Q: What is the target, and where is the site?

A: It is a bacterial thioredoxin. The site combines helices, strands and loops. All structures and outcomes here are computed predictions, untested by experiment.

Q: The target sequence is MLKIYKNYLATMGDRKIKVSCFQCGQTNYYPEDAGHKTVVCGRCRNPLPRPGDVVSVNSAQAVNLISHSSLPVLVDFYSDSCGPCLLMAPILDRLARRRAGELMVVKVDVERHQDLAAQLGITAVPTFIVFHRNAERGRVSGAMGEMDFSLWVARLA

The starting minibinder, our initial running best, is DDELEEKLFELERQKRTLEETIALLGQNLKNPKNRKEYKAYKKKLKDVKKKIKEVKKEMKKAQ

Predicted starting complex, target first:
């Protein structure tokens, strides 16, 4: 599936969308012309995230991405009861769409995944952390304006 | 060559990230910190574009 996509793109142009599988961390190339079709990981056959979507993930999925993603990963540690987190949601959505194929954006509910939140020392929400090549590149807590947030991410990823 | 294709992909990603950073900084060049970074990132973008050109040339030879 992904091999024929790679050859097909070379014929039709060089546009490909890199994504990381949430379940096994395998790098995949998502076809731009997939439309509404479900695209699956070439390694583990689980569904891949659509490039540009912000997806809630559990602790294991977050660790898999942090450990294995070849793309930078921006993680939003949030809570449903957090007003400032709600203000940041549309900012994350626009950033994820703008950076599709360049950055993975996911979010982790700290109330449902207290183990990971504790392990990473999350003491406030929202907290945003950028990971790349299995290393934390930086973190920031609290809501902020879209230009400042976008610039902060761009400096790290 | 898969190594050249991966190198090109990462360089193109860096190019797009630099372009976004430059655009964001360019919205307020009255700020001297933004102006200094703007100039630095424009220089880095030029270098990345040169590397992309070199990799594409190598890929053409390998075909």
């Amino acid at each position: 599936m992904l091999k024929i996509y790679k050859n097909y793109l070379a014929t039709m142009g060089d546009r490909k969308i890199k994504v990381s599988c949430f379940q096994c961390g395998q790098t995949n190339y998502y076809p731009e012309d997939a439309g509404h079709k479900t695209v699956v990981c070439g390694r583990c056959r689980n569904p891949l995230p659509r490039p540009g979507d912000v997806v809630s993930v559990n602790s294991a999925q977050a660790v898999n991405l942090i450990s294995h993603s070849s793309l930078p990963v921006l993680v939003d540690f949030y809570s449903d009861s957090c007003g400032p987190c709600l203000l940041m949601a549309p900012i994350l959505d626009r950033l994820a769409r703008r950076r599709a194929g360049e950055l993975m954006v996911v979010k982790v509910d700290v109330e449902r995944h207290q183990d990971l939140a504790a392990q990473l020392g999350i003491t406030a929400v929202p907290t945003f952390i950028v990971f790349h090549r299995n290393a934390e590149r930086g973190r920031v807590s609290g809501a902020m304006g879209e230009m400042d947030f976008s610039l902060w991410v761009a400096r790290l990823a | 060559d898969d190594e050249l294709e991966e190198k090109l992909f990462e360089l193109e990603r860096q190019k797009r990230t630099l372009e976004e950073t430059i655009a964001l900084l360019g919205q307020n060049l009255k700020n001297p910190k933004n102006r200094k970074e703007y100039k630095a990132y424009k220089k880095k973008l030029k270098d990345v574009k040169k590397k992309i050109k070199e990799v594409k040339k190598e890929m053409k030879k390998a075909q």

Binder Glu20 forms a salt bridge with target Arg98, and binder Leu25 rests against target Leu151. Is the E20D, L25Q variant predicted to bind worse than the running best?

A: Yes, worse, with no reliable placement on the target. A shorter acid may miss the arginine, or polar glutamine may suit the leucine poorly.

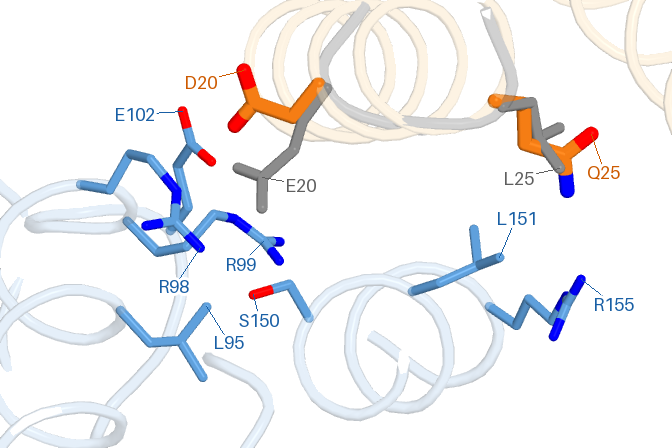
E20D and L25Q on the earlier pose near target Arg98 and Leu151, with old side chains gray, new ones orange and target residues blue. These views use one predicted model apiece and draw its polar contacts as dashes; the text goes by what most predictions agree on, which may be fewer bonds.

Q: Binder Phe9 contacts target Lys18 and Leu71; binder Arg13 contacts target Pro72 and Glu102, near the like-charged Arg99. Would F9V with R13H be expected to raise or lower binding?

A: Lower it, most likely. The pose becomes uncertain, perhaps because both replacements have less reach.

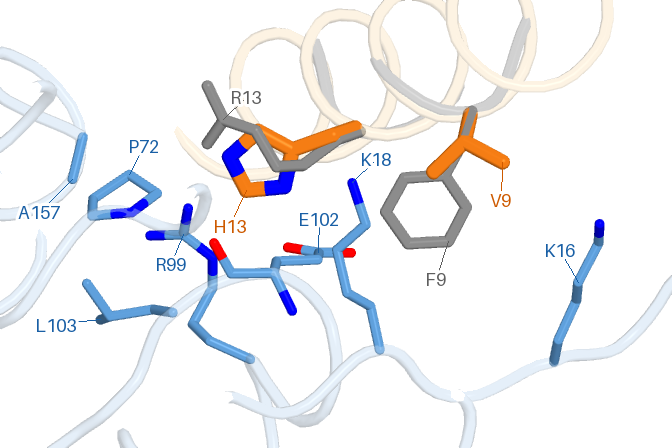
F9V and R13H on the earlier pose near target Lys18 and Pro72.

Q: Binder Arg16 pairs with target Glu102, as binder Glu20 does with target Arg98. Does R16Y with E20Y help or hurt?

A: It hurts in the prediction, leaving no dependable pose. Neutral tyrosines cannot replace either salt bridge.

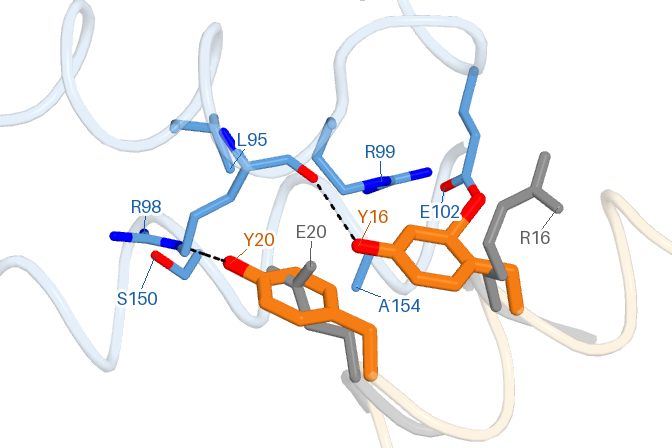
R16Y and E20Y near target Glu102 and Arg98.

Q: Binder Glu6 forms a salt bridge with target Lys18, which binder Phe9 also touches. Is the E6D, F9I design predicted to bind worse?

A: Yes, and its placement is unclear. Aspartate keeps the charge while isoleucine gives up the ring, but their effects cannot be separated here.

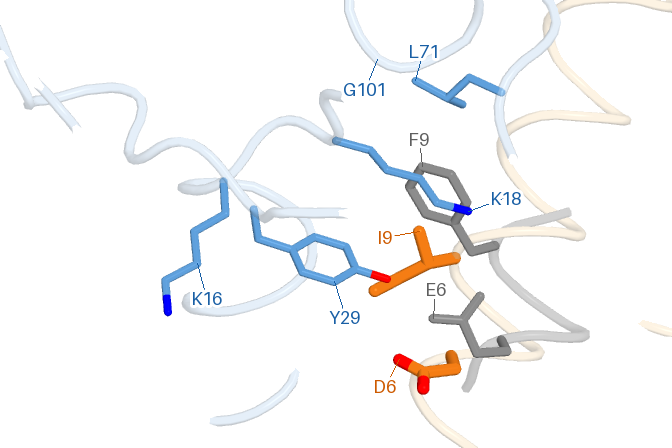
E6D and F9I near target Lys18 and Leu71.

Q: Binder Asp2 has no lasting target contact. Would D2E be expected to raise or lower binding?

A: Neither, most likely. Glutamate also stays unengaged, and the substitution is not kept.

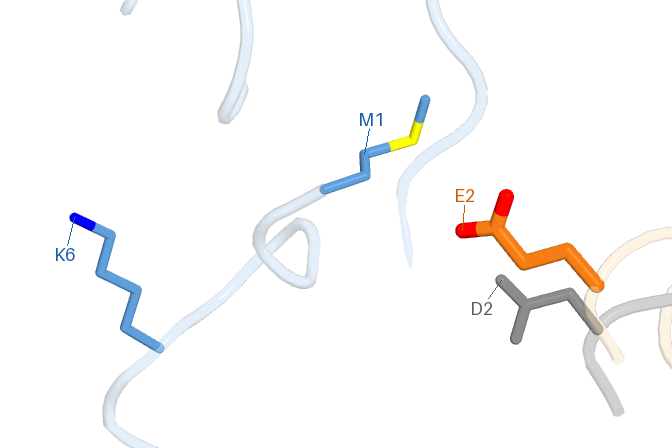
D2E with target Met1 and Lys6.

Q: Binder Glu6 pairs with target Lys18. Does E6F alone help or hurt?

A: It is predicted to hurt, with no settled pose. The lysine probably needs an acidic partner.

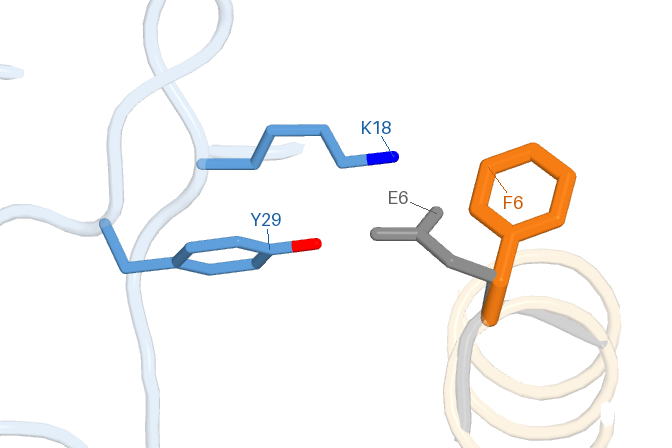
E6F on the earlier pose near target Lys18 and Tyr29.

Q: Binder Phe9 lies against target Lys18 and Leu71. Is F9A modelled as a worse binder?

A: Yes, and the pose is in doubt. A methyl group probably cannot cover the nonpolar surface that the ring does.

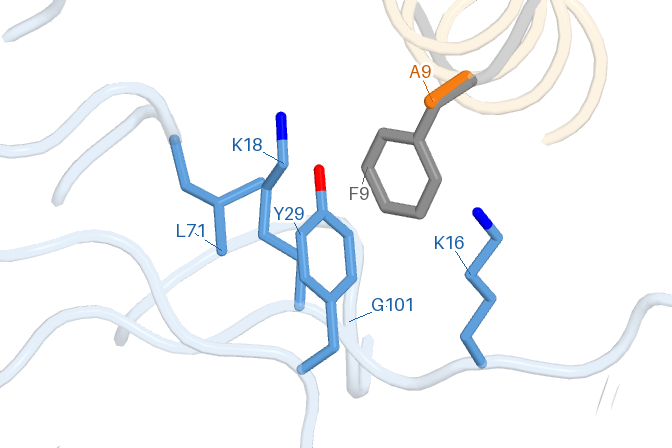
F9A on the earlier pose near target Lys18 and Leu71.

Q: Would F9M with E20Y, replacing that ring and the partner of target Arg98, be expected to raise or lower binding?

A: Lower it, with no convincing pose. Methionine is hydrophobic but not flat, and tyrosine lacks the charge; either could matter.

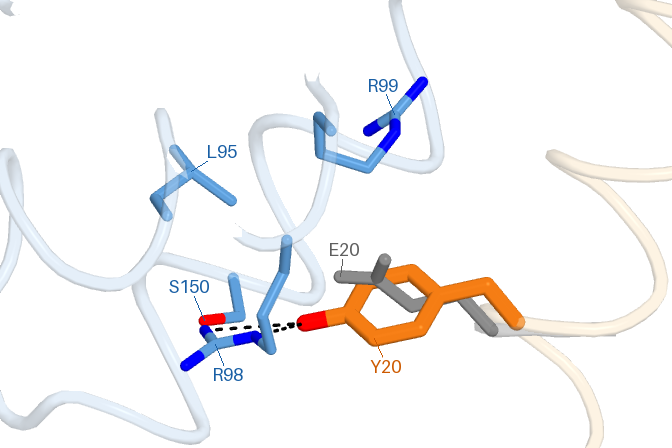
E20Y near target Arg98 and Arg99.

Q: Binder Arg16 lies along target Glu102 in a salt bridge. Does R16L help or hurt?

A: It hurts predicted binding, and placement becomes unreliable. This lone substitution suggests that arginine's charge and reach matter.

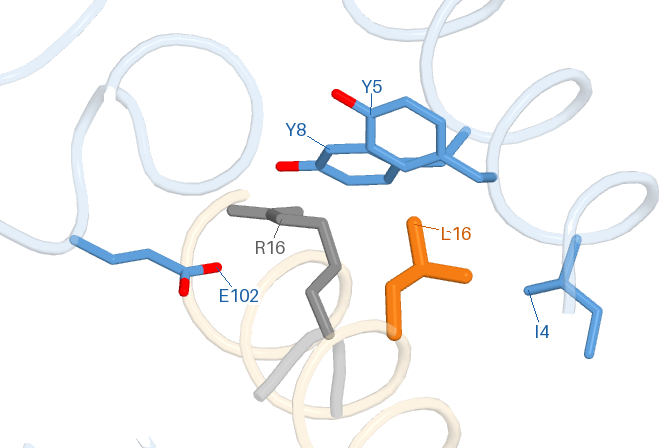
R16L with target Tyr8 and Glu102.

Q: Binder Glu5 makes no consistent target contact. Is E5W predicted to bind worse?

A: No, it is about equivalent. Tryptophan only grazes target Tyr29, apparently adding little. The starting design remains the running best.

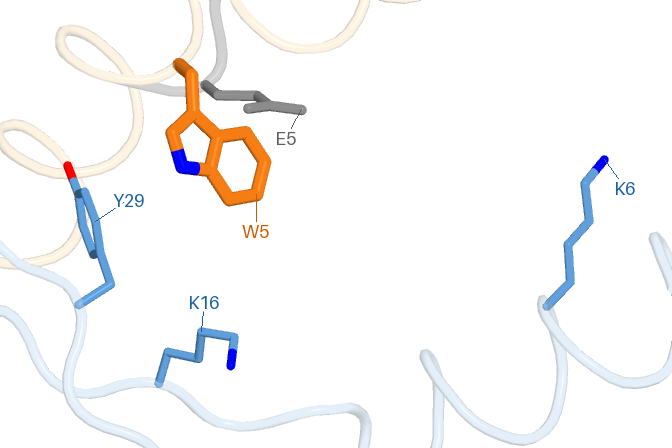
E5W near target Lys16 and Tyr29.

Q: Binder Thr21 lightly brushes target Leu151 and Ala154. Would T21V be expected to raise or lower binding?

A: Raise it, most likely. Valine settles against target Ala154. Exchanging a hydroxyl for a methyl keeps the shape and probably suits this nonpolar patch. This design becomes the running best.

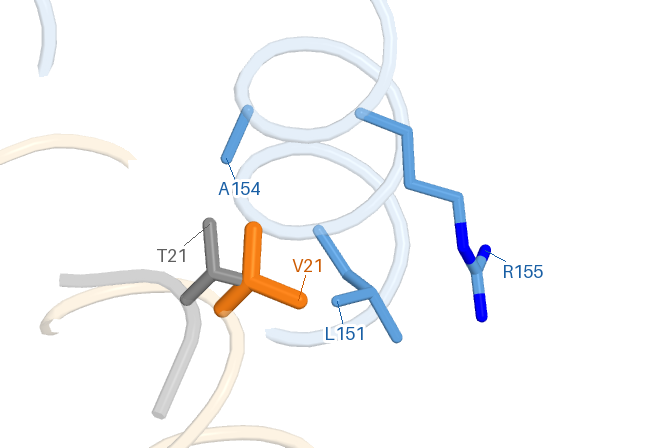
T21V near target Leu151 and Ala154.

Q: Binder Arg16 pairs with target Glu102 near the like-charged Arg15, and binder Gln27 touches target Met147. Does R16Y with Q27A help or hurt?

A: It hurts badly in the prediction, with no trustworthy pose. Losing the salt bridge is a plausible cause, though trimming glutamine may contribute.

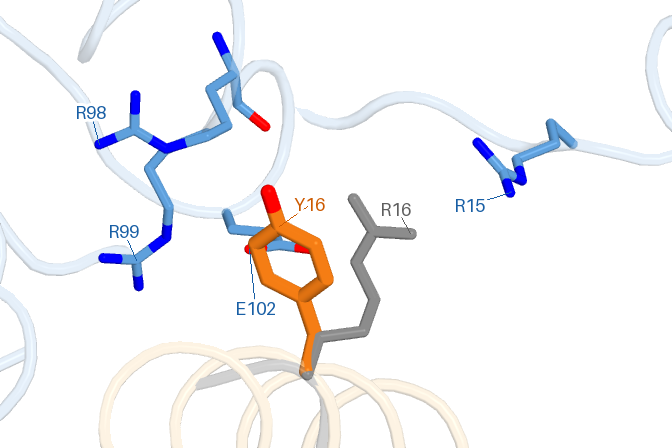
R16Y on the earlier pose near target Arg15 and Glu102.

Q: Binder Glu19, in the first helix, and Ala40, in the second, have no persistent target contacts. Is the E19Q, A40E variant predicted to bind worse?

A: No, it is far better. Neither new residue engages the target, although binder Arg13 gains a hydrogen bond to the backbone of target Ala157. The contacts do not clearly explain so large a gain. Both substitutions join the running best.

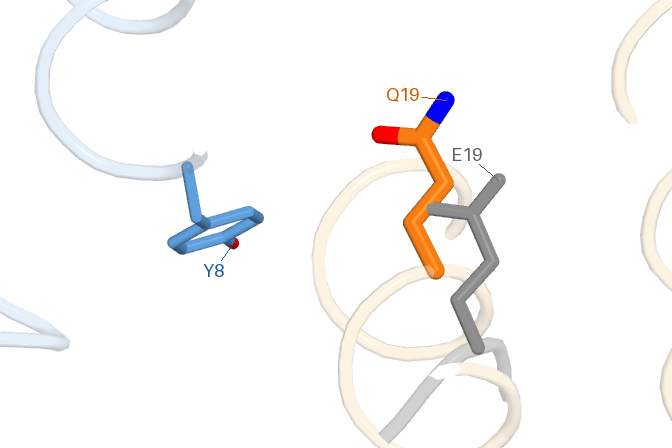
E19Q near target Tyr8.

Q: Binder Glu10 skims target His132 and Arg133, and binder Tyr41 skims target Arg155. Would E10Y with Y41W be expected to raise or lower binding?

A: Lower it sharply, leaving the pose unresolved. Such light contacts explain little; added bulk or lost charge might be responsible.

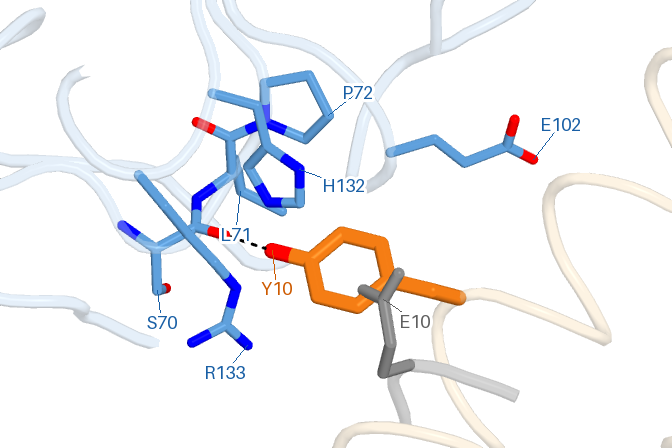
E10Y near target His132 and Arg133.

Q: Binder Glu6 now has a hydrogen bond to target Tyr29 as well as its salt bridge to target Lys18. Binder Ala23 has no regular contact. Does E6D with A23L help or hurt?

A: It is predicted to help. Aspartate keeps both interactions, and leucine reaches target Tyr5. Binder Phe9 adds contact with target Ile17, and binder Glu20 with target Ala154, while binder Arg13 loses its backbone hydrogen bond. The added nonpolar contact may explain the gain, but neither substitution is isolated. Both enter the running best.

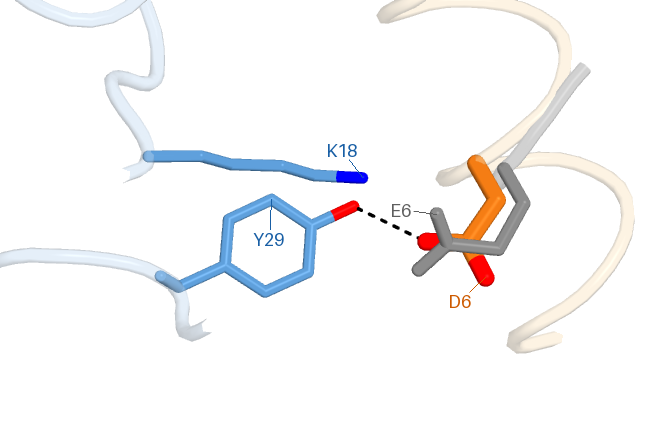
E6D near target Lys18 and Tyr29.

Q: Binder Phe9 now nestles among target Lys16, Ile17, Lys18 and Leu71. Is F9R predicted to bind worse?

A: Yes, far worse, with no clear pose. Arginine probably fits this nonpolar surface poorly and brings positive charge between lysines.

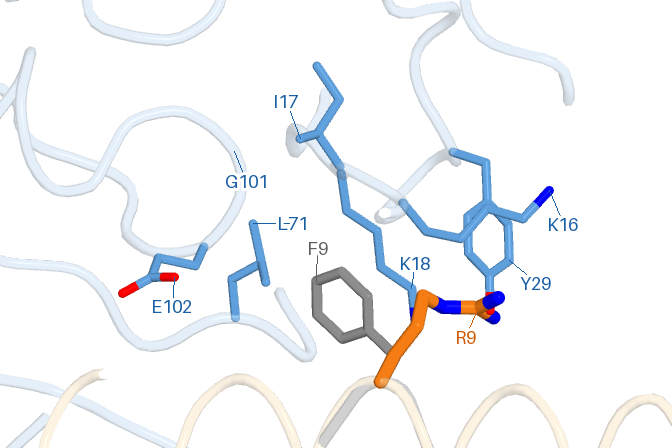
F9R on the earlier pose near target Lys16, Ile17, Lys18 and Leu71.

Q: Binder Glu10 grazes target His132 and Arg133; binder Arg16 leans on target Arg15 and pairs with target Glu102. Would E10Q with R16S be expected to raise or lower binding?

A: Lower it greatly, and placement is uncertain. Serine cannot supply the salt bridge, though neutralizing position 10 may also cost something.

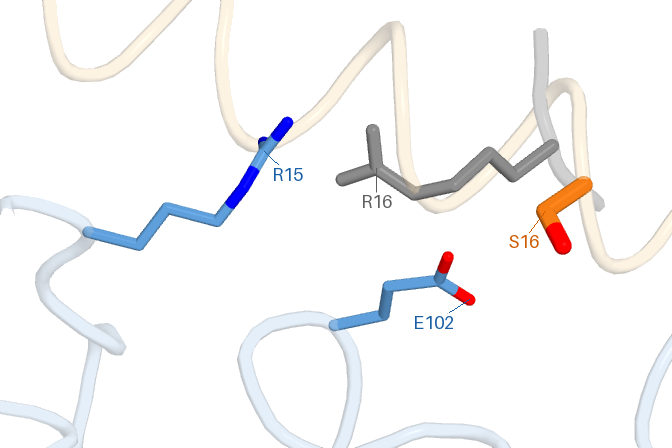
R16S near target Arg15 and Glu102.

Q: With binder Arg16 still against target Arg15 and Glu102, does R16Y alone help or hurt?

A: It hurts predicted binding greatly. Tyrosine instead meets target Tyr8 and Thr11. Binder Asp6 loses its bonds to target Lys18 and Tyr29, and binder Phe9 leaves target Lys16. The Glu102 salt bridge may therefore help position the whole helix.

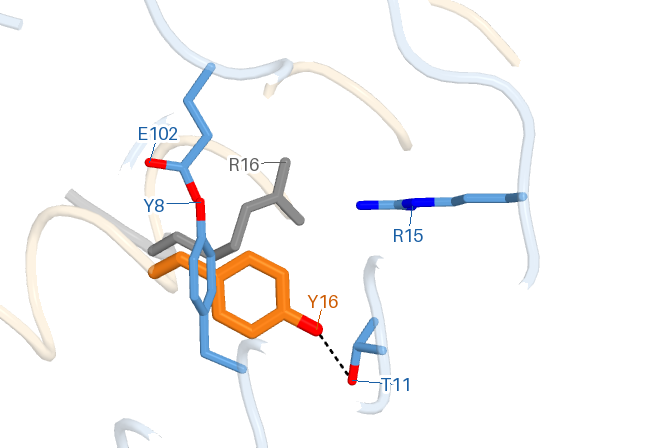
R16Y with target Tyr8, Thr11, Arg15 and Glu102.

Q: Which design is best overall?

A: The one carrying E6D, E19Q, T21V, A23L and A40E. It has a confidently modelled interface and is predicted to bind far better than the start.

Its sequence is DDELEDKLFELERQKRTLQEVILLLGQNLKNPKNRKEYKEYKKKLKDVKKKIKEVKKEMKKAQ

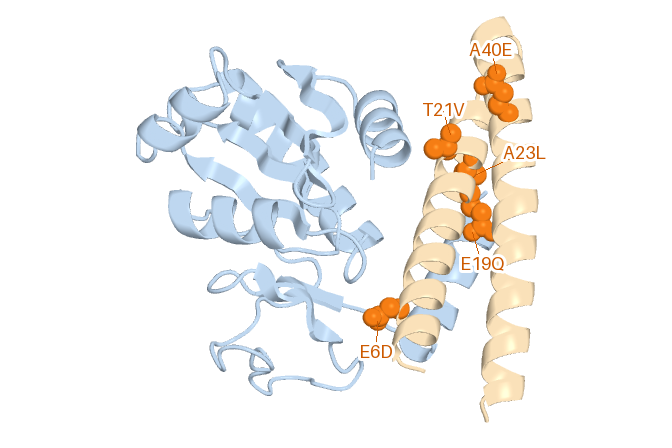
The final complex, with the target pale blue, the binder pale orange and substituted side chains as orange spheres.

Q: What does this target want from a binder?

A: The predictions favor a helix combining matched charges with nonpolar contacts. The clearest preferences are an acid at binder position 6 for target Lys18, phenylalanine at 9 against target Ile17 and Leu71, and arginine at 16 for target Glu102. Farther along, they favor valine at 21 by target Leu151 and Ala154. Binder Leu24 and Leu25 also cover that leucine, while binder Leu23 reaches target Tyr5.

Binder Arg13 against target Pro72 and Glu102, and binder Glu20 paired with target Arg98, look worth keeping, though neither is changed alone. Binder Thr17 hydrogen-bonds to target Arg99 and Ala157, and binder Glu37 pairs with target Arg155, but their importance is untested. Gln19 and Glu40 in the binder are favored as a pair, without direct contact.

The predictions argue against shrinking or charging binder Phe9, and against trading the salt bridges at binder positions 6 and 16 for hydrophobic bulk.